# Shaping a nanobody against archaeal ferrous iron transport protein A

A tryptophan on a loop is the most distinctive residue of this site on ferrous iron transport protein A from Archaea. Beside it lie a strand and helices bearing aliphatic side chains and arginines. The binder was a nanobody (VHH) of 124 residues.

Target sequence: MYANDSTPISLIMLNPGEEGQVVYIHGGWGILRRLAELGIYPGAIVRMENKSWGPVVVSVAGIRIAIGRGVASRIYVRPLRRR

Starting nanobody: QVQLVESGGGLVQAGGSLRLSCAASGRTISTYYMGWFRQAPGKEREFVAAIESGGGSTYYADSVKGRFTISRDNAKNTVYLQMNSLKPEDTAVYYCAAREFDGYAQPVKGDDYWGQGTQVTVSS

In silico complex, binder last:
């Protein structure tokens, strides 16, 4: 129905089944490098799969990644909603 | 692989206490997130409590906060759930779960491990 141009939200705010495009990540070089090696960097599309307990689980380019909640809260995405 | 065996369930009156144990074998649980879940008949399994690898931070479902305490003893390879002020709505099969995670970010390595469950019945 419409493009989402709202302020980016923390990745942990996505509900299971929702996708977002990474806009920025707050962290030092080590965390940014680790996430980039897993395919998580600005422009990447991330789908929330599970956040029931412990780390959240997302999918990125067909690969399931577990991310600690503290780290996940520093990943900011623009929700992708299409109708 | 990790094998989990729960014990300590039983029948208890409302207001009473029980302590559940989850004995792990196969691997040490020190690098595992450990959790307790419960499932009442006809309902979905729900999260109860979790304790991070390394034994530090704990997390609780709102419905049990202040009444239940999760702890671990890595030397005994065992996780506990102390359940106080029990209510009839706490009646369920309680499952222990284990998830390997380094606390940072990593590819999912496989499914979580689950025990067979222990029945807790709270009478009014």
């Amino acid at each position: 129905m419409y493009a989402n141009d709202s302020t980016p939200i923390s990745l942990i705010m996505l509900n299971p089944g929702e996708e977002g495009q990474v806009v920025y990540i707050h962290g030092g070089w080590g965390i940014l490098r680790r996430l980039a090696e897993l395919g998580i960097y600005p422009g990447a599309i991330v789908r929330m799969e599970n956040k029931s307990w412990g780390p959240v689980v997302v999918s990125v380019a067909g690969i399931r990644i577990a991310i600690g909640r503290g780290v996940a809260s520093r990943i900011y995405v623009r929700p992708l909603r299409r109708r | 692989q990790v094998q989990l065996v729960e014990s300590g369930g039983g029948l208890v009156q409302a207001g009473g206490s029980l302590r559940l144990s989850c004995a792990a074998s196969g691997r040490t649980i020190s690098t595992y997130y450990m959790g307790w879940f419960r499932q009442a008949p006809g309902k979905e399994r729900e999260f109860v409590a979790a304790i991070e690898s390394g034994g530090g931070s704990t997390y609780y479902a709102d419905s049990v906060k202040g009444r239940f305490t999760i702890s671990r003893d890595n030397a005994k390879n065992t996780v506990y759930l102390q359940m106080n002020s029990l209510k009839p709505e706490d009646t369920a099969v309680y499952y222990c779960a284990a998830r390997e995670f380094d606390g940072y970010a990593q590819p999912v390595k496989g499914d979580d491990y689950w025990g067979q469950g222990t029945q807790v019945t709270v009478s009014s």

All structures were computed, and each effect came from comparing predicted interfaces, with nothing measured. Numbering runs sequentially along each chain and follows no antibody scheme. Each candidate was made from, and compared with, the parent sequence, meaning the best design up to that point. Substitutions always refer to the binder.

## The tryptophan loop and its surroundings

In the starting model, binder F37, F47, A50, A97, R99 and D112 surrounded target W53. Farther along the binder's CDR3, the backbone of Y104, Q106 and V108 hydrogen-bonded to that of target G68, A66 and R64, respectively.

The first candidate was Y33->W/G103->R/D112->K. Binder Y33, in CDR1, had rested on target G54 and P55, while in CDR3 G103 grazed target G68 and D112 lay against target W53. It underperformed badly in silico, yielding no reliable complex. Added bulk or positive charge near an arginine-bearing site may have been responsible.

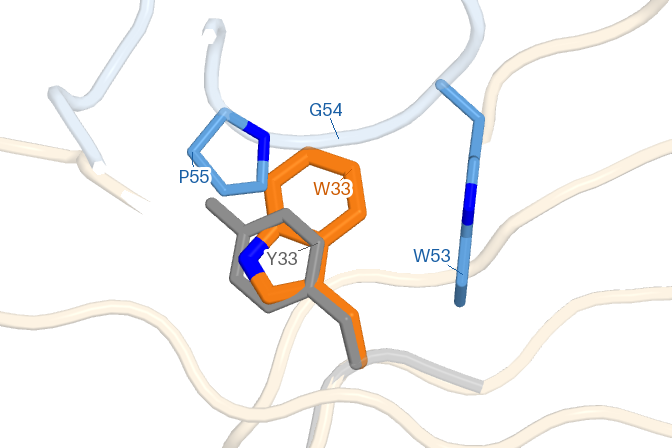
Y33->W laid onto the parent's pose near target W53, G54 and P55, with the old side chain gray, the new one orange and target residues blue. These views use one predicted model apiece and draw its polar contacts as dashes; the text counts only contacts that most of the models share.

Next came G35->I/Q106->V/D112->M. Binder G35 had only brushed target W53, D112 had leaned on it, and Q106 had paired with the backbone of target A66. This candidate came out behind in the prediction. V106 kept the backbone bond and I35 and M112 both met W53, but binder F37, A97 and R99 lost their packing against it. Despite gains elsewhere, including at target G54, the new side chains may have displaced better partners for the tryptophan.

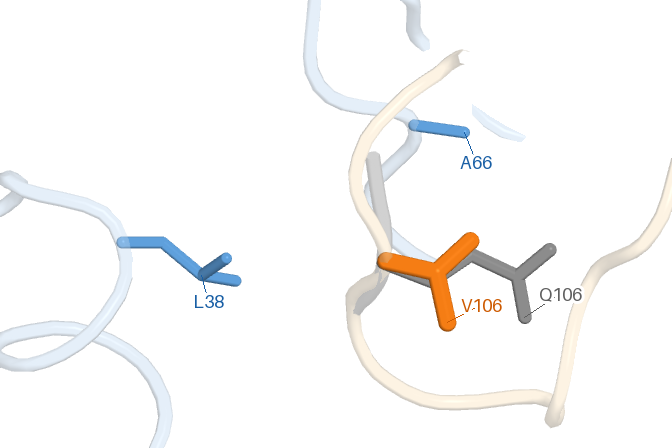
Q106->V beside target L38 and A66.

Y33->M/F101->L/D112->V replaced two binder residues at the tryptophan loop along with F101, whose CDR3 ring had covered target P55, A66, I67 and G68. The candidate fell far behind, and its placement was uncertain. Removing two aromatic rings together may have cost too much flat contact surface.

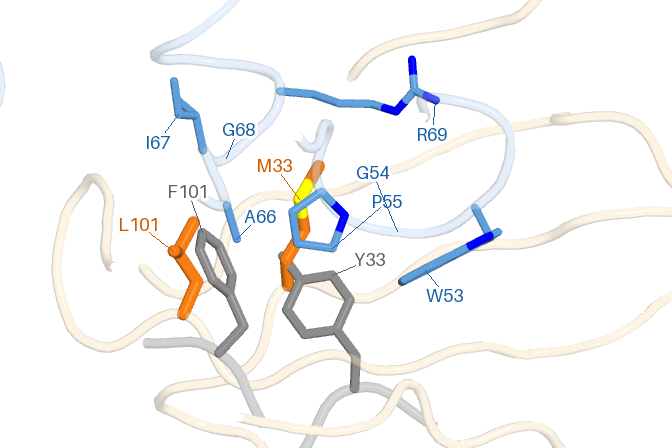
F101->L and Y33->M with target W53, G54, P55 and A66 through R69.

## The strand edge and neighboring helices

Y104->N changed a CDR3 residue that had touched target I31 and bonded to target G68, backbone to backbone. The prediction was essentially level, so the parent sequence stayed. Asparagine preserved both contacts, suggesting that the large ring contributed little.

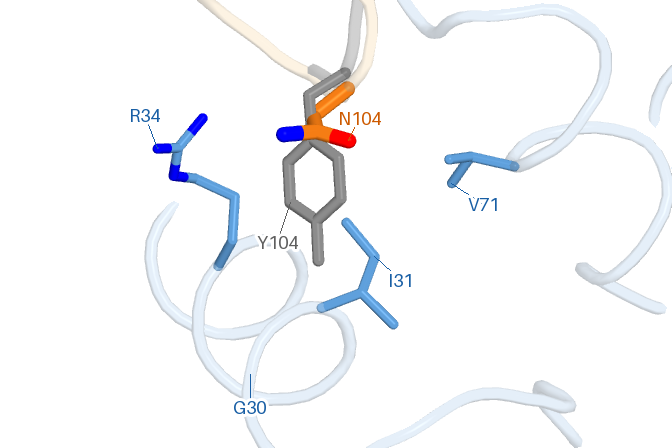
Y104->N near target G30, I31, R34 and V71.

In G35->A/R99->Y/F101->Y, the binder residues replaced were the glycine skimming target W53, the phenylalanine over target P55 and the strand, and R99, which had contacted W53 and P55 and hydrogen-bonded to the W53 backbone. It underperformed heavily in silico. No dependable pose emerged, so crowding around the loop was only a possible explanation.

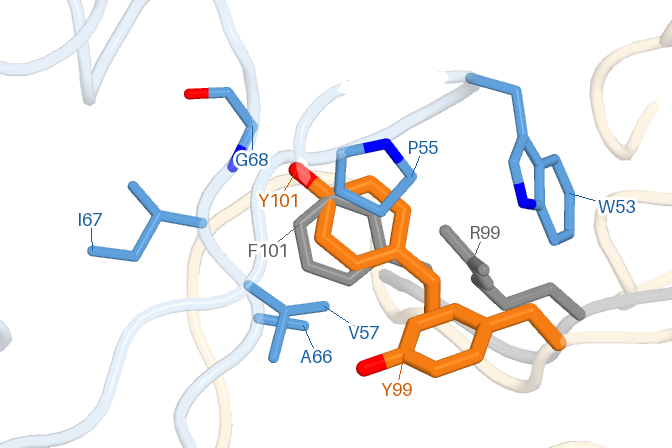
F101->Y and R99->Y among target W53, P55, V57 and A66 through G68.

R99->V/A105->L/Q106->G changed that same arginine and two later CDR3 residues. Binder A105 had touched target I67 and hydrogen-bonded through its backbone to target R34, while Q106 had paired with target A66. This candidate also finished far behind, without a credible complex. Leucine may have been too large, or glycine may have loosened the segment that followed the target strand.

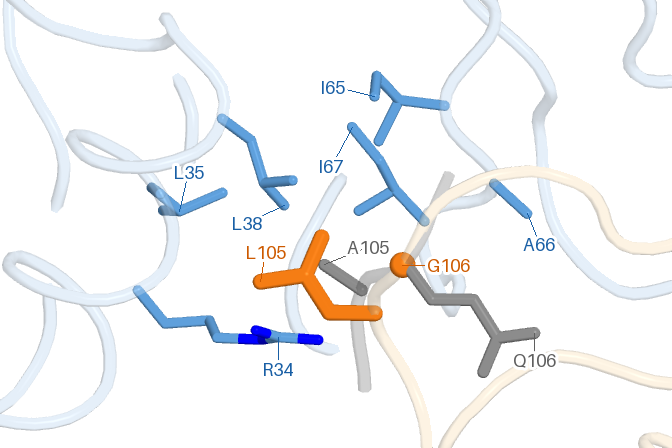
A105->L and Q106->G near target R34, L35, L38, I65, A66 and I67.

F101->Y was then tried alone, at the ring spanning target P55 and A66 through G68. It underperformed in silico. Tyrosine retained those contacts and added a hydrogen bond to the target G68 backbone. Fitting the hydroxyl into this space, or stripping away its water, perhaps cost more than the bond returned.

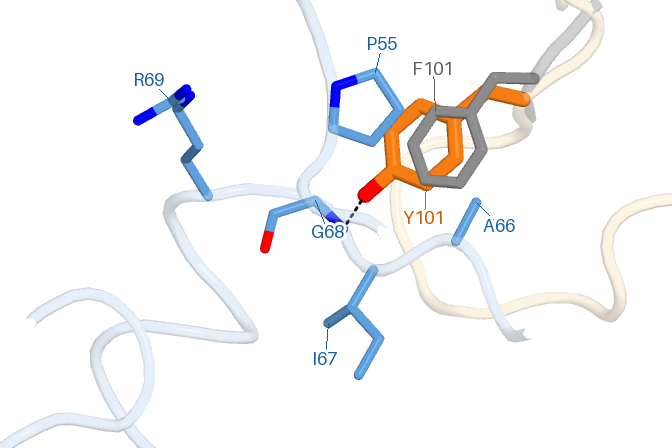
F101->Y with target P55 and A66 through R69.

R99->I/Q106->E/V108->W altered the binder arginine at target W53, the glutamine paired with target A66, and V108, which had lain against target V57, R64 and I65. The candidate came out ahead in the prediction and became the parent sequence. I99 kept contact with target W53 and P55 without the hydrogen bond. E106 and W108 preserved their backbone pairing, and W108 reached target A66 while leaving I65. Binder A105 lost contact with target I67. Better hydrophobic coverage was a plausible cause, though this comparison could not apportion credit.

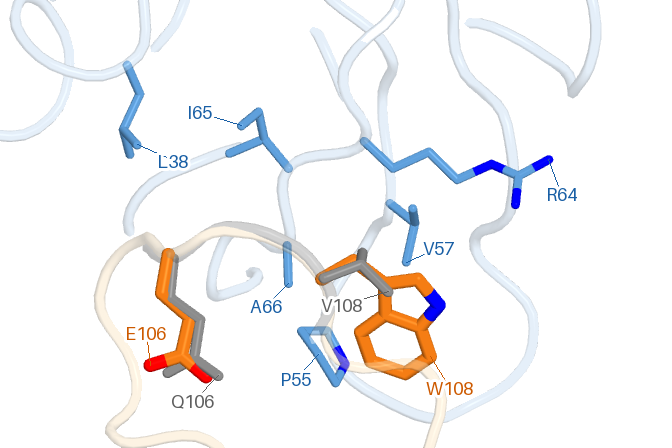
V108->W and Q106->E with target L38, P55, V57 and R64 through A66.

## Contacts around the site's arginines

Y33->T/I99->Y/D102->E followed. Binder Y33 by now also hydrogen-bonded to the target R69 backbone, I99 sat against target W53 and P55, and D102 in CDR3 formed a salt bridge with target R34. The candidate underperformed severely in silico and could not be placed reliably. Tyrosine at binder position 99 had appeared in an earlier poor candidate too, hinting at a poor fit, but it was never tested alone.

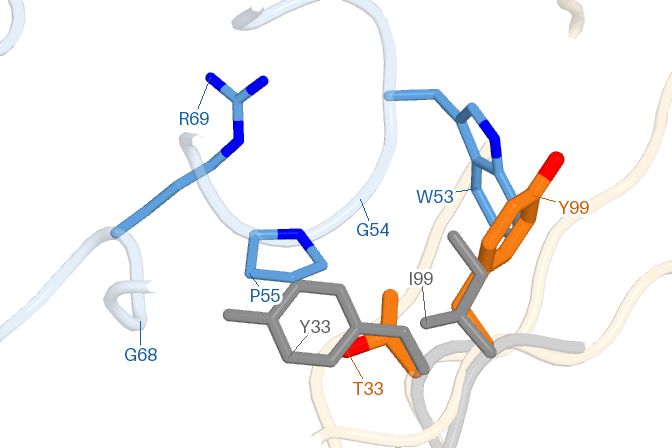
I99->Y and Y33->T laid onto the parent's pose near target W53, G54, P55, G68 and R69.

M34->P/G35->A/A105->W changed lightly engaged residues. Binder M34 and G35 had grazed target W53, and A105 had sat loosely among target R34, L35, L38, A66 and I67. It came out far behind, with no trustworthy pose. Proline could have disturbed the nanobody's own strand, and tryptophan could have overfilled the space beside the target helix.

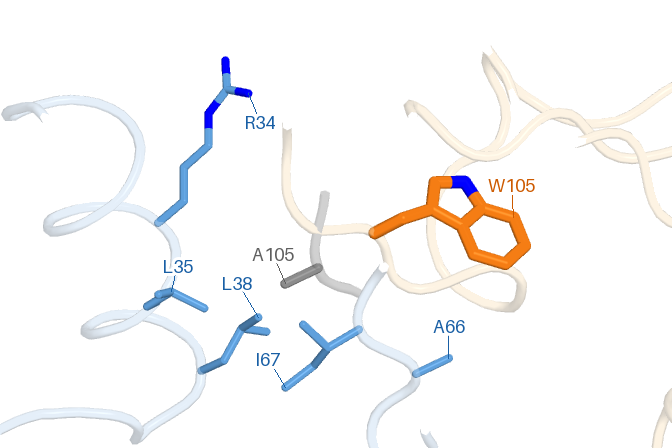
A105->W among target R34, L35, L38, A66 and I67.

Y33->I/F101->H/D102->S replaced the binder's tyrosine at target G54, P55 and R69, its ring over the strand, and its salt bridge partner for target R34. The candidate roughly tied with the parent sequence and was not carried forward. I33 still contacted target G54 and P55, but lost the R69 bond. H101 gave up target G68 and hydrogen-bonded to the A66 backbone, S102 made no lasting contact, and binder A105 regained target I67. The salt bridge thus seemed dispensable in this combination, although gains may have masked losses.

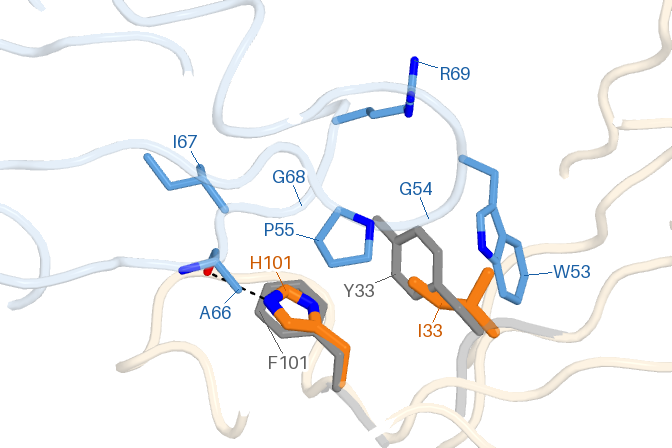
F101->H and Y33->I with target W53, G54, P55 and A66 through R69.

## The binder loops behind the contact surface

S53->G changed a serine in the binder's CDR2 that had no persistent contact with the target. It outperformed the parent sequence by a wide margin in silico and replaced it. Glycine made no lasting contact either, although binder A105 returned to target I67. The contacts did not explain so large a gain, but glycine may have allowed a more favorable CDR2 turn.

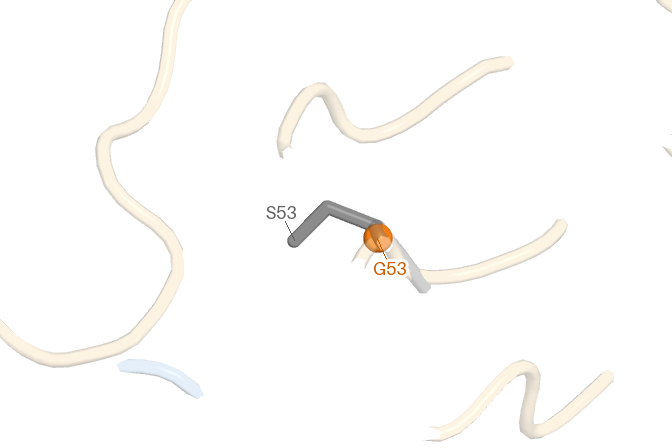
S53->G in the binder, with no target residue close enough to draw.

E100->P changed a CDR3 residue that likewise lacked a steady target partner. This candidate came out ahead and was carried forward. Proline also stayed clear of the target, while binder W108 gained contact with target I65. Because proline restricts the backbone, it may have held CDR3 in a suitable shape.

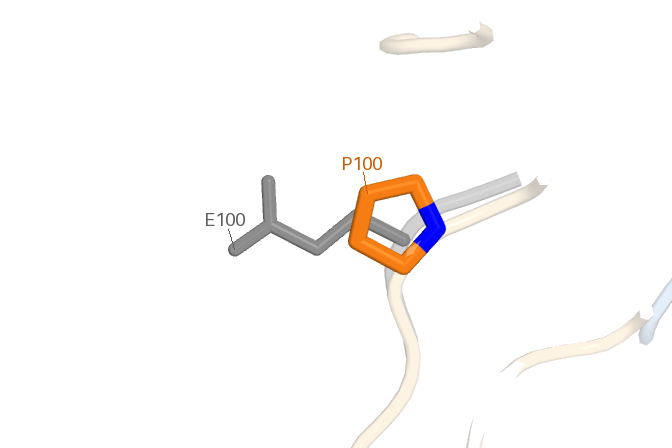
E100->P in the binder, with no target residue close enough to draw.

## The hydrophobic face from loop to strand

I99->R restored the original residue where isoleucine had contacted target W53 and P55. The prediction put it far behind. Arginine kept both contacts and recovered its hydrogen bond to the W53 backbone. However, the binder's CDR2 lost interactions: E52 left target R69, and Y59 lost its packing and hydrogen bond with target W53. In this background, a compact nonpolar side chain appeared to accommodate those neighbors better than a long charged one.

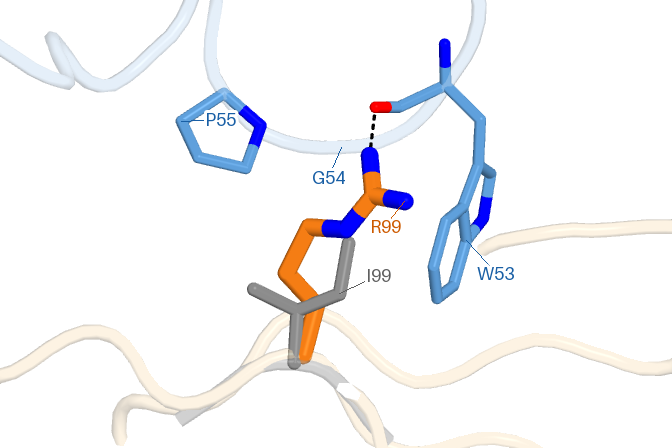
I99->R beside target W53, G54 and P55.

W108->V reversed another substitution, removing the ring that lay across target V57, R64, I65 and A66. The candidate underperformed in silico. Valine reached the same residues and kept the backbone bond to target R64, yet binder Y59 again lost hold of target W53. The larger ring may have covered the strand more fully and steadied the overall pose.

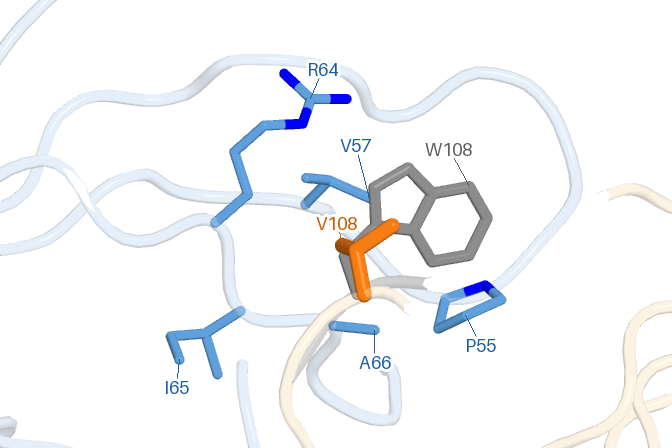
W108->V with target P55, V57 and R64 through A66.

Y33->A/Y59->K/F101->I replaced three binder aromatics. Y33 had engaged target G54, P55 and R69, Y59 had both contacted and hydrogen-bonded to target W53 and R69, and F101 had covered target P55 and the strand. It came out far behind, with no convincing complex. Lost packing and a lysine near target R69 were both plausible causes.

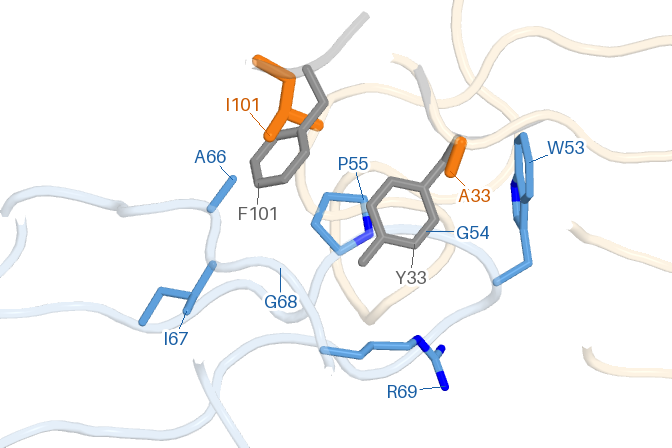
F101->I and Y33->A laid onto the parent's pose near target W53, G54, P55 and A66 through R69.

## What this target wants from a binder

The best design carried S53->G/R99->I/E100->P/Q106->E/V108->W. It far outperformed the start in silico, and its interface was predicted with confidence.

Final nanobody: QVQLVESGGGLVQAGGSLRLSCAASGRTISTYYMGWFRQAPGKEREFVAAIEGGGGSTYYADSVKGRFTISRDNAKNTVYLQMNSLKPEDTAVYYCAAIPFDGYAEPWKGDDYWGQGTQVTVSS

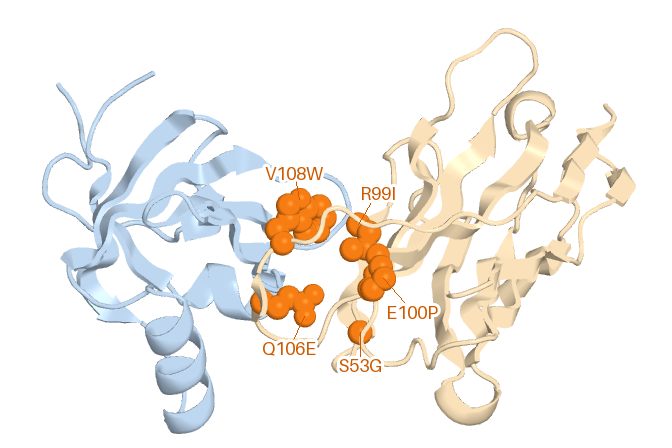
The final complex, with the target pale blue, the binder pale orange and side chains that differ from the start as orange spheres.

The predictions favored a largely nonpolar enclosure for target W53, formed by binder F37, F47, Y59, A97 and I99, with Y33 over the adjoining loop. Along the target strand, they favored phenylalanine over tyrosine at binder position 101 and tryptophan over valine at 108. Backbone pairing at binder positions 104, 106 and 108 persisted through several side-chain changes, and the value of E106 itself was never isolated. Away from direct contact, binder G53 and P100 were favored, probably for their effects on loop shape.

The clearest thing to avoid was arginine at binder position 99 in the final background. Larger residues at binder positions 35 and 105, tyrosine at 99, and replacements of D112 appeared only in losing combinations, so those warnings were less certain. An added hydrogen bond did not by itself improve predicted binding, and the models generally preferred close nonpolar packing supported by well-shaped loops.